# Nanobody substitutions against the CARD domain of rat nucleolar protein 3

Target CARD domain: MQERPSETIDRERKRLVETLQADSGLLLDALVARGVLTGPEYEALDALPDAERRVRRLLLLVQSKGEAACQELLRCAQQTVSMPDPAWDWQH

Starting nanobody (VHH): EVQLVESGGGLVQPGGSLRLSCAASGFSLSWYIISWVRQAPGKGLEWIGRINILGTTNYNPSLKSLVTISRDNSKNTLYLQMNSLRAEDTATYYCARSLFAGRAAMDIWGQGTTVTVSS

The site was mostly helical. In the starting model, the binder's CDR1 lay along the target's N-terminal stretch, CDR2 met target Leu74, Arg75 and Gln78, and CDR3 reached between the helices carrying target Leu20 and Ala77. Several binder framework residues gathered around target Trp90.

All structures and binding outcomes here came from prediction, and none was measured. Numbering is sequential along each chain and follows no antibody scheme. The reference means the best design so far, initially the starting nanobody.

## Trial 1: Arg103Tyr

Binder Arg103, in CDR3, rested against target Trp90 and was changed to tyrosine. In the modelled complex, this was a strongly affinity-reducing substitution, and it was discarded.

The variant could not be placed reliably on the target. Arginine and tyrosine can both lie against a tryptophan ring, so local chemistry offered no obvious explanation.

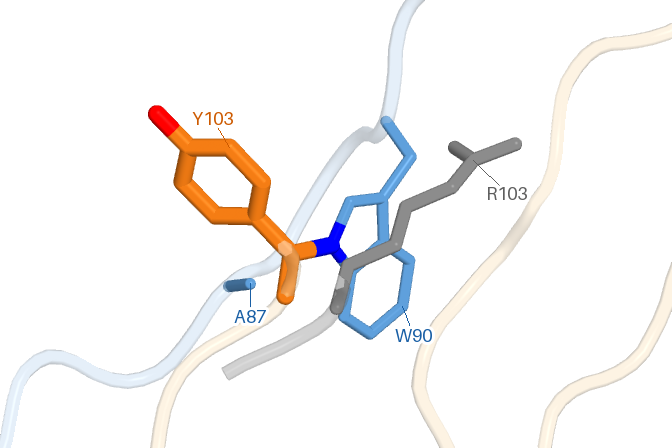
Arg103Tyr with target Ala87 and Trp90, showing the old side chain in gray, the new one in orange and target residues in blue. Only one of the repeated predictions is pictured each time, with dashes for its possible hydrogen bonds; only those that persist from model to model count as bonds in the text.

## Trial 2: Arg103Leu

The same arginine beside target Trp90 became leucine, which is aliphatic and uncharged. This greatly weakened predicted binding, so the starting design remained the reference.

Again, no dependable binding arrangement emerged. With two different replacements faring badly, the starting loop seemed sensitive to losing this arginine.

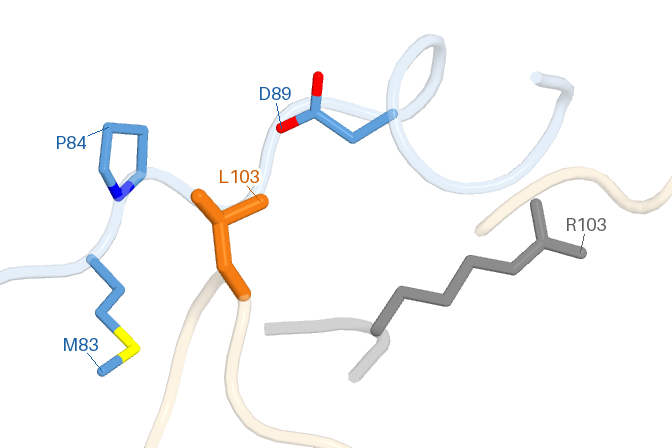
Arg103Leu with target Met83, Pro84 and Asp89, the old binder overlaid on the new pose.

## Trial 3: Ser28Thr, Ile53Leu and Arg103Glu

In the binder, Ser28 of CDR1 hydrogen-bonded to target Gln2 and touched Glu3, Ile53 of CDR2 lay against target Leu74, Arg75 and Gln78, and Arg103 met target Trp90. With threonine, leucine and glutamate in their respective places, predicted binding dropped steeply, and none was kept.

The model was too uncertain to show new contacts. Reversing a charge near the target's acidic tail may have hurt, but the three effects could not be separated.

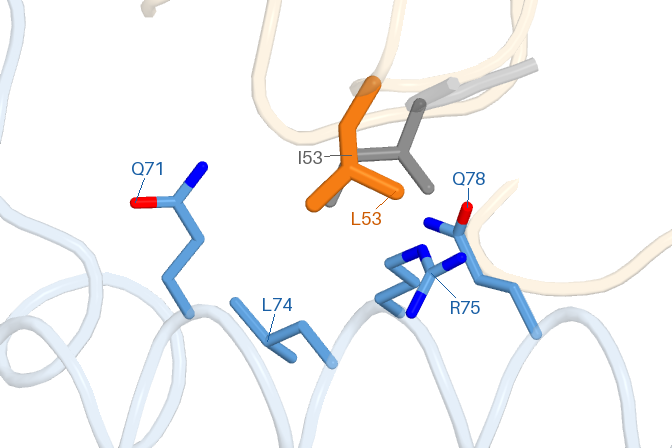
Ile53Leu with target Gln71, Leu74, Arg75 and Gln78.

## Trial 4: Ser30Thr, Arg103Tyr and Ala105His

Tyrosine again replaced binder Arg103 beside target Trp90, now together with Ser30Thr in CDR1 and Ala105His in CDR3. Ser30 had only grazed target Gln2, and Ala105 had no consistent partner. The computed binding call was an improvement, and this variant became the reference.

Thr30 hydrogen-bonded to target Gln2, Tyr103 lay against target Trp90, and His105 brushed target Thr19. Binder Asn73 lost its backbone hydrogen bond to Gln2, and binder Phe100 lost contact with target Leu16. Since Arg103Tyr alone had done so poorly, one or both companions apparently changed what position 103 could accept.

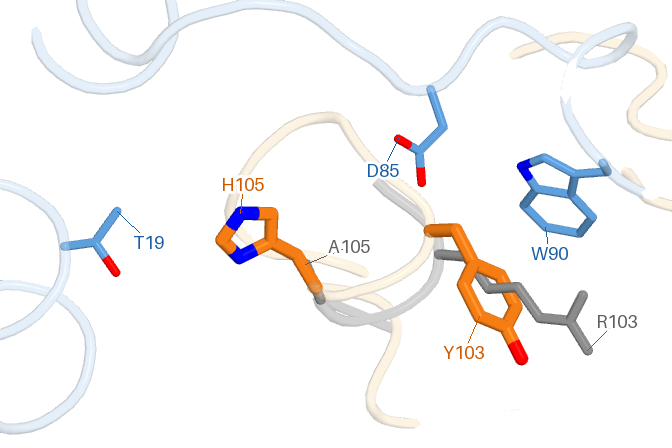
Arg103Tyr and Ala105His with target Thr19, Asp85 and Trp90.

## Trial 5: Trp31Ser, Tyr103Lys and Met106Val

Binder Trp31 in CDR1 covered target Pro5, Thr8, Gln71 and Leu74 and hydrogen-bonded to the Glu3 backbone, while Tyr103 and Met106 in CDR3 touched target Trp90. Changing them to serine, lysine and valine was roughly affinity-neutral in the prediction, so the reference stood.

Ser31 hydrogen-bonded to target Thr8. Lys103 and Val106 both still met Trp90, and Lys103 added a backbone hydrogen bond to target Asp89. Elsewhere, binder Ser28 and Asn73 regained hydrogen bonds to target Gln2, while binder Arg97 lost its salt bridge to target Glu12 and binder Ile53 its backbone bond to target Gln78. Gains and losses may simply have cancelled.

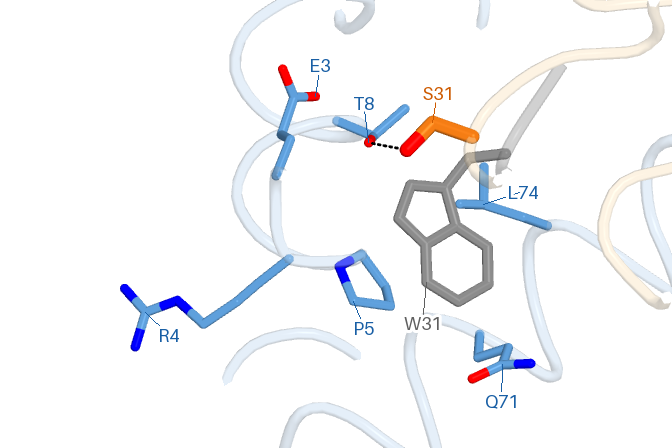
Trp31Ser with target Glu3, Arg4, Pro5, Thr8, Gln71 and Leu74.

## Trial 6: Phe100Thr

Binder Phe100 in CDR3 sat among target Thr19, Leu20, Ala77, Gln78 and Val81. Substituting threonine severely weakened predicted binding, and phenylalanine stayed.

No trustworthy pose was found. A small, partly polar side chain probably could not span this largely nonpolar pocket between two helices as the ring had.

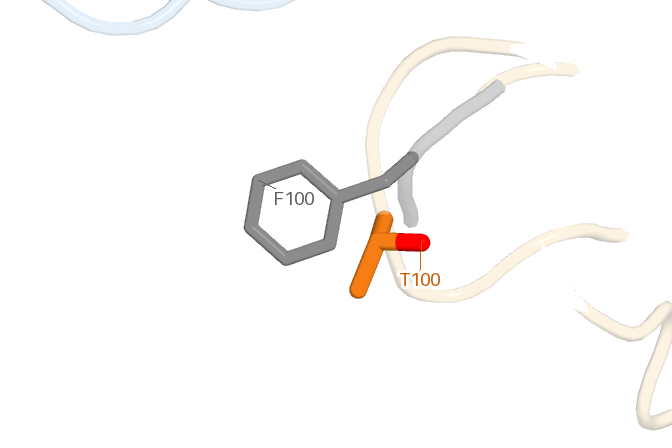
Phe100Thr with the old binder overlaid on the new pose and no target residue near enough to draw.

## Trial 7: Trp31Phe, Ile53Phe and Met106Ala

Phenylalanine replaced binder Trp31 and Ile53, which covered adjoining patches sharing target Leu74, and alanine replaced Met106 beside target Trp90. Modelled binding fell sharply, and the set was dropped.

The complex was too poorly defined to read. Phenylalanine lacks tryptophan's hydrogen-bond donor and is bulkier than isoleucine, while alanine has little reach, so any of the three could have contributed.

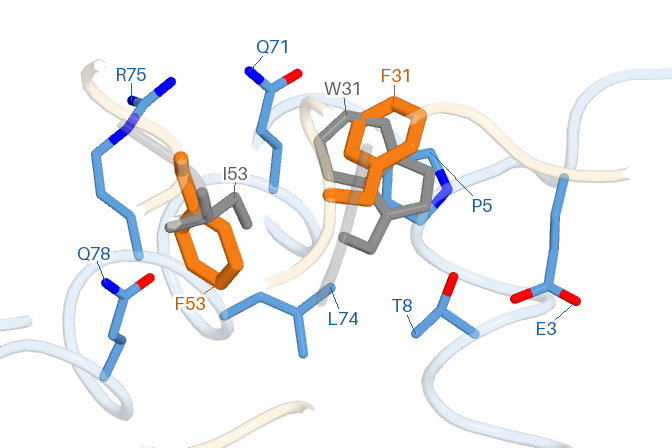
Trp31Phe and Ile53Phe with target Glu3, Pro5, Thr8, Gln71, Leu74, Arg75 and Gln78.

## Trial 8: Asn52Asp

Binder Asn52 in CDR2, in glancing contact with target Gln78 and Gln79, became aspartate. Predicted binding improved on the reference, and the substitution was carried forward.

Asp52 touched the same two glutamines just as lightly, but binder Trp31 gained a backbone hydrogen bond to Gln78. Aspartate adds a negative charge with little change in shape, and it may have helped indirectly by adjusting the neighbouring loops.

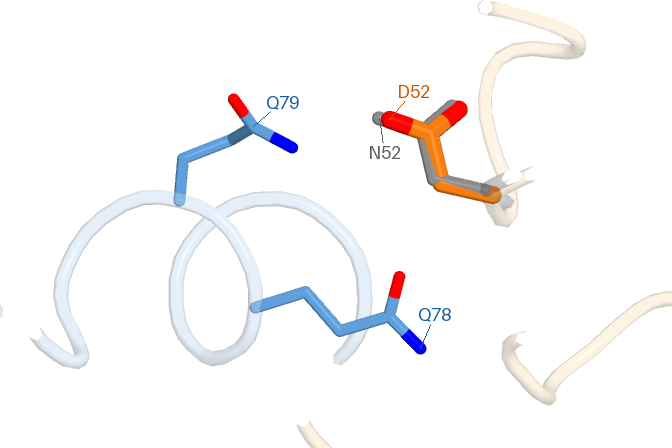
Asn52Asp with target Gln78 and Gln79.

## Trial 9: Thr56Ile

Binder Thr56 in CDR2, which had no persistent target contact, became isoleucine. The model scored this as an affinity-reducing change, and it was not retained.

Ile56 found no steady partner either, yet the framework contacts shifted. Binder Val37 and Leu45 lost target Trp90, binder Val37 and Trp47 picked up target Trp88, and binder Arg50 formed a salt bridge with target Asp89. That arrangement may have been poorer, but the contacts did not explain how position 56 would cause it.

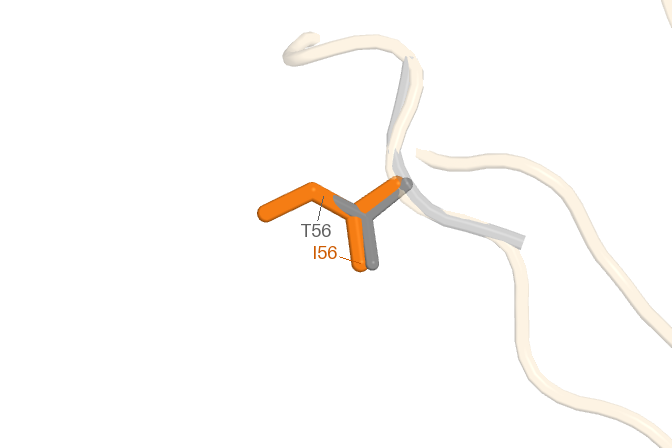
Thr56Ile, with no target residue near enough to draw.

## Trial 10: Ile53Phe

This time phenylalanine alone replaced binder Ile53, which touched target Leu74, Arg75 and Gln78 and made a backbone hydrogen bond to Gln78. The substitution weakened computed binding, leaving the reference in place.

Phe53 reached the same three residues without the hydrogen bond. Among other shifts, binder Ile33 lost target Gln78 and binder Trp31 lost target Thr8, although binder Phe100 regained target Leu16. The larger ring plausibly nudged CDR1 out of place.

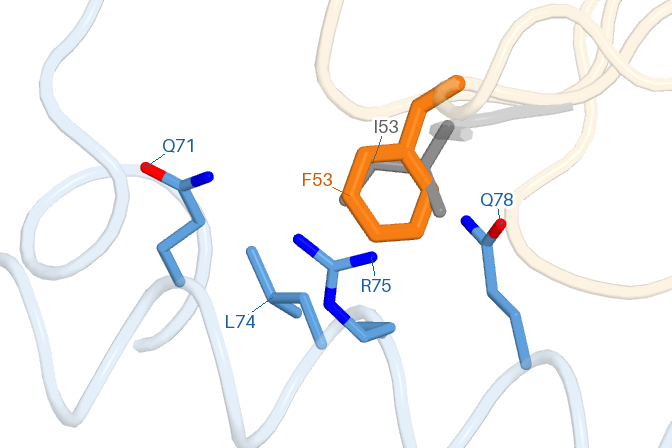
Ile53Phe with target Gln71, Leu74, Arg75 and Gln78.

## Trial 11: Trp31Ala, Ile53Thr and Phe100Leu

One binder residue changed in each CDR: Trp31 over target Pro5 and Thr8, Ile53 against target Leu74 and Arg75, and Phe100 between target Leu20 and Ala77. All three also contacted target Gln78. With alanine, threonine and leucine there, expected binding dropped far below the reference, which was kept.

The prediction gave no convincing placement. Shrinking three hydrophobic contacts at once was the likely cause, though no single substitution could be blamed.

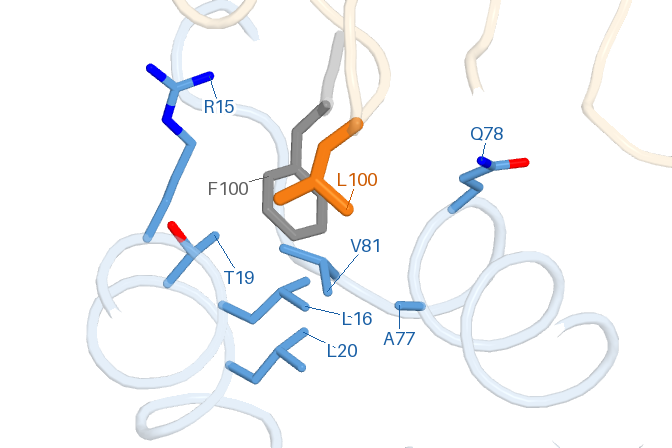
Phe100Leu with target Arg15, Leu16, Thr19, Leu20, Ala77, Gln78 and Val81.

## Trial 12: Leu99Ala

Binder Leu99 in CDR3 lay along target Glu12, Arg15 and Leu16, with a backbone hydrogen bond to target Gln78. For the alanine variant, predicted binding was much weaker than for the reference, so leucine stayed.

The new pose was unreliable. Alanine retains the backbone groups needed for that bond, which suggested that the missing piece was leucine's side chain against the helix.

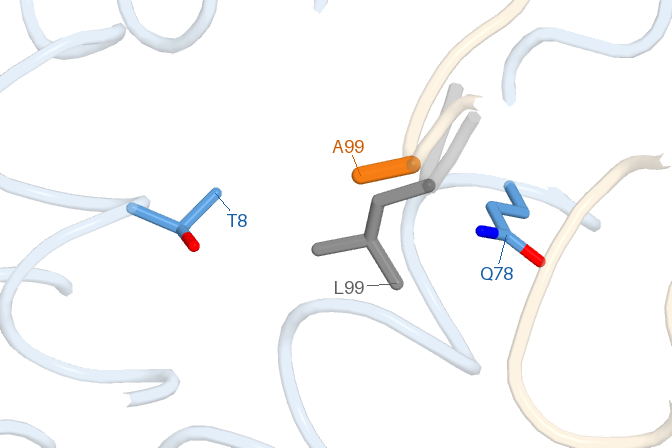
Leu99Ala with target Thr8 and Gln78, the old binder overlaid on the new pose.

## Trial 13: Phe100Arg

Arginine replaced binder Phe100 in the pocket formed by target Thr19, Leu20, Ala77, Gln78 and Val81. This was predicted to be a strongly affinity-reducing change and was discarded.

Arg100 hydrogen-bonded to the backbones of target Thr19, Ala77 and Thr80 and formed a salt bridge with target Asp23. It still touched Thr19, Leu20 and Ala77 but no longer Gln78 or Val81, and binder Val37 and Leu45 lost target Trp90. The new polar bonds probably did not repay the cost of taking a charged group out of water. As with threonine, the pocket seemed to prefer the nonpolar ring.

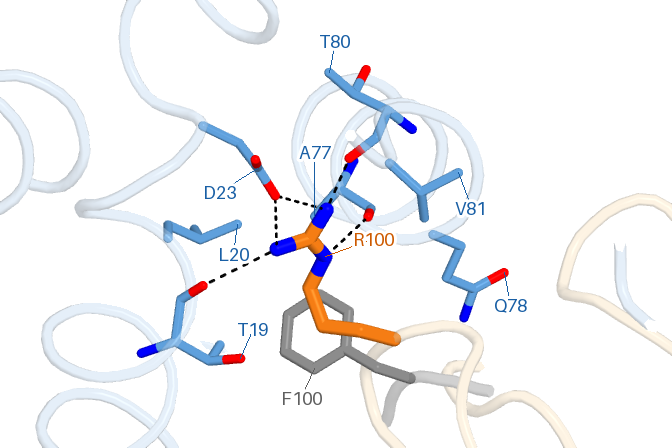
Phe100Arg with target Thr19, Leu20, Asp23, Ala77, Gln78, Thr80 and Val81.

## Trial 14: Phe27Ile

Binder Phe27 in CDR1, which only skimmed target Met1, became isoleucine. This strengthened predicted binding, and the variant became the reference.

Ile27 had no regular contact with the target. Binder Ala101 lost target Met83, and binder Met106 and Trp109 lost target Trp90, so the contacts did not explain the gain. A change in how CDR1 settled against its own framework was one possibility.

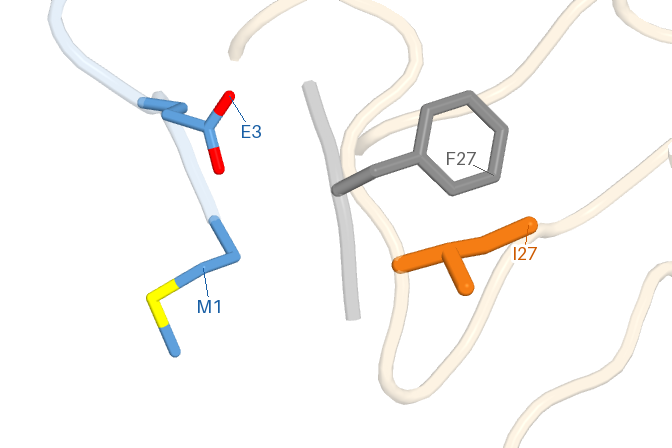
Phe27Ile with target Met1 and Glu3.

## The resulting design and the target's preferences

Best design overall: EVQLVESGGGLVQPGGSLRLSCAASGISLTWYIISWVRQAPGKGLEWIGRIDILGTTNYNPSLKSLVTISRDNSKNTLYLQMNSLRAEDTATYYCARSLFAGYAHMDIWGQGTTVTVSS

It carried Phe27Ile, Ser30Thr, Asn52Asp, Arg103Tyr and Ala105His. Its predicted binding was far better than that of the start, and its interface was modelled with confidence.

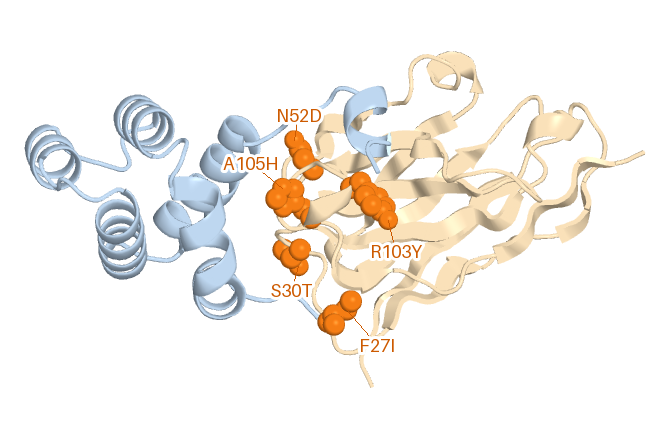
The whole final complex, with the target in pale blue, the binder in pale orange and side chains that differ from the start as orange spheres.

The predictions favored a hydrophobic CDR3 pair in the binder: leucine at 99 along target Glu12, Arg15 and Leu16, and phenylalanine at 100 in the pocket around target Leu20, Ala77 and Val81. At binder position 53, they preferred compact isoleucine to an aromatic ring.

Around that core, binder Trp31 covered target Pro5, Thr8 and Leu74, although serine was tolerated there in one combination. Binder Tyr32 and Arg97 bonded to target Glu12, binder Asp107 paired with target Arg15, and the nonpolar framework residues Val37, Leu45 and Trp47 held target Trp90. Apart from Trp31, these positions were never varied, so their importance remained untested.

The modelled gains came from substitutions at the edge of the interface, where context mattered: tyrosine at 103 was accepted only with other changes, and even the noncontacting Thr56Ile carried a cost. The predictions therefore favored exploring that edge while avoiding a truncated side chain at 99, a polar or charged one at 100, extra bulk at 53, or shrinking several hydrophobic contacts together.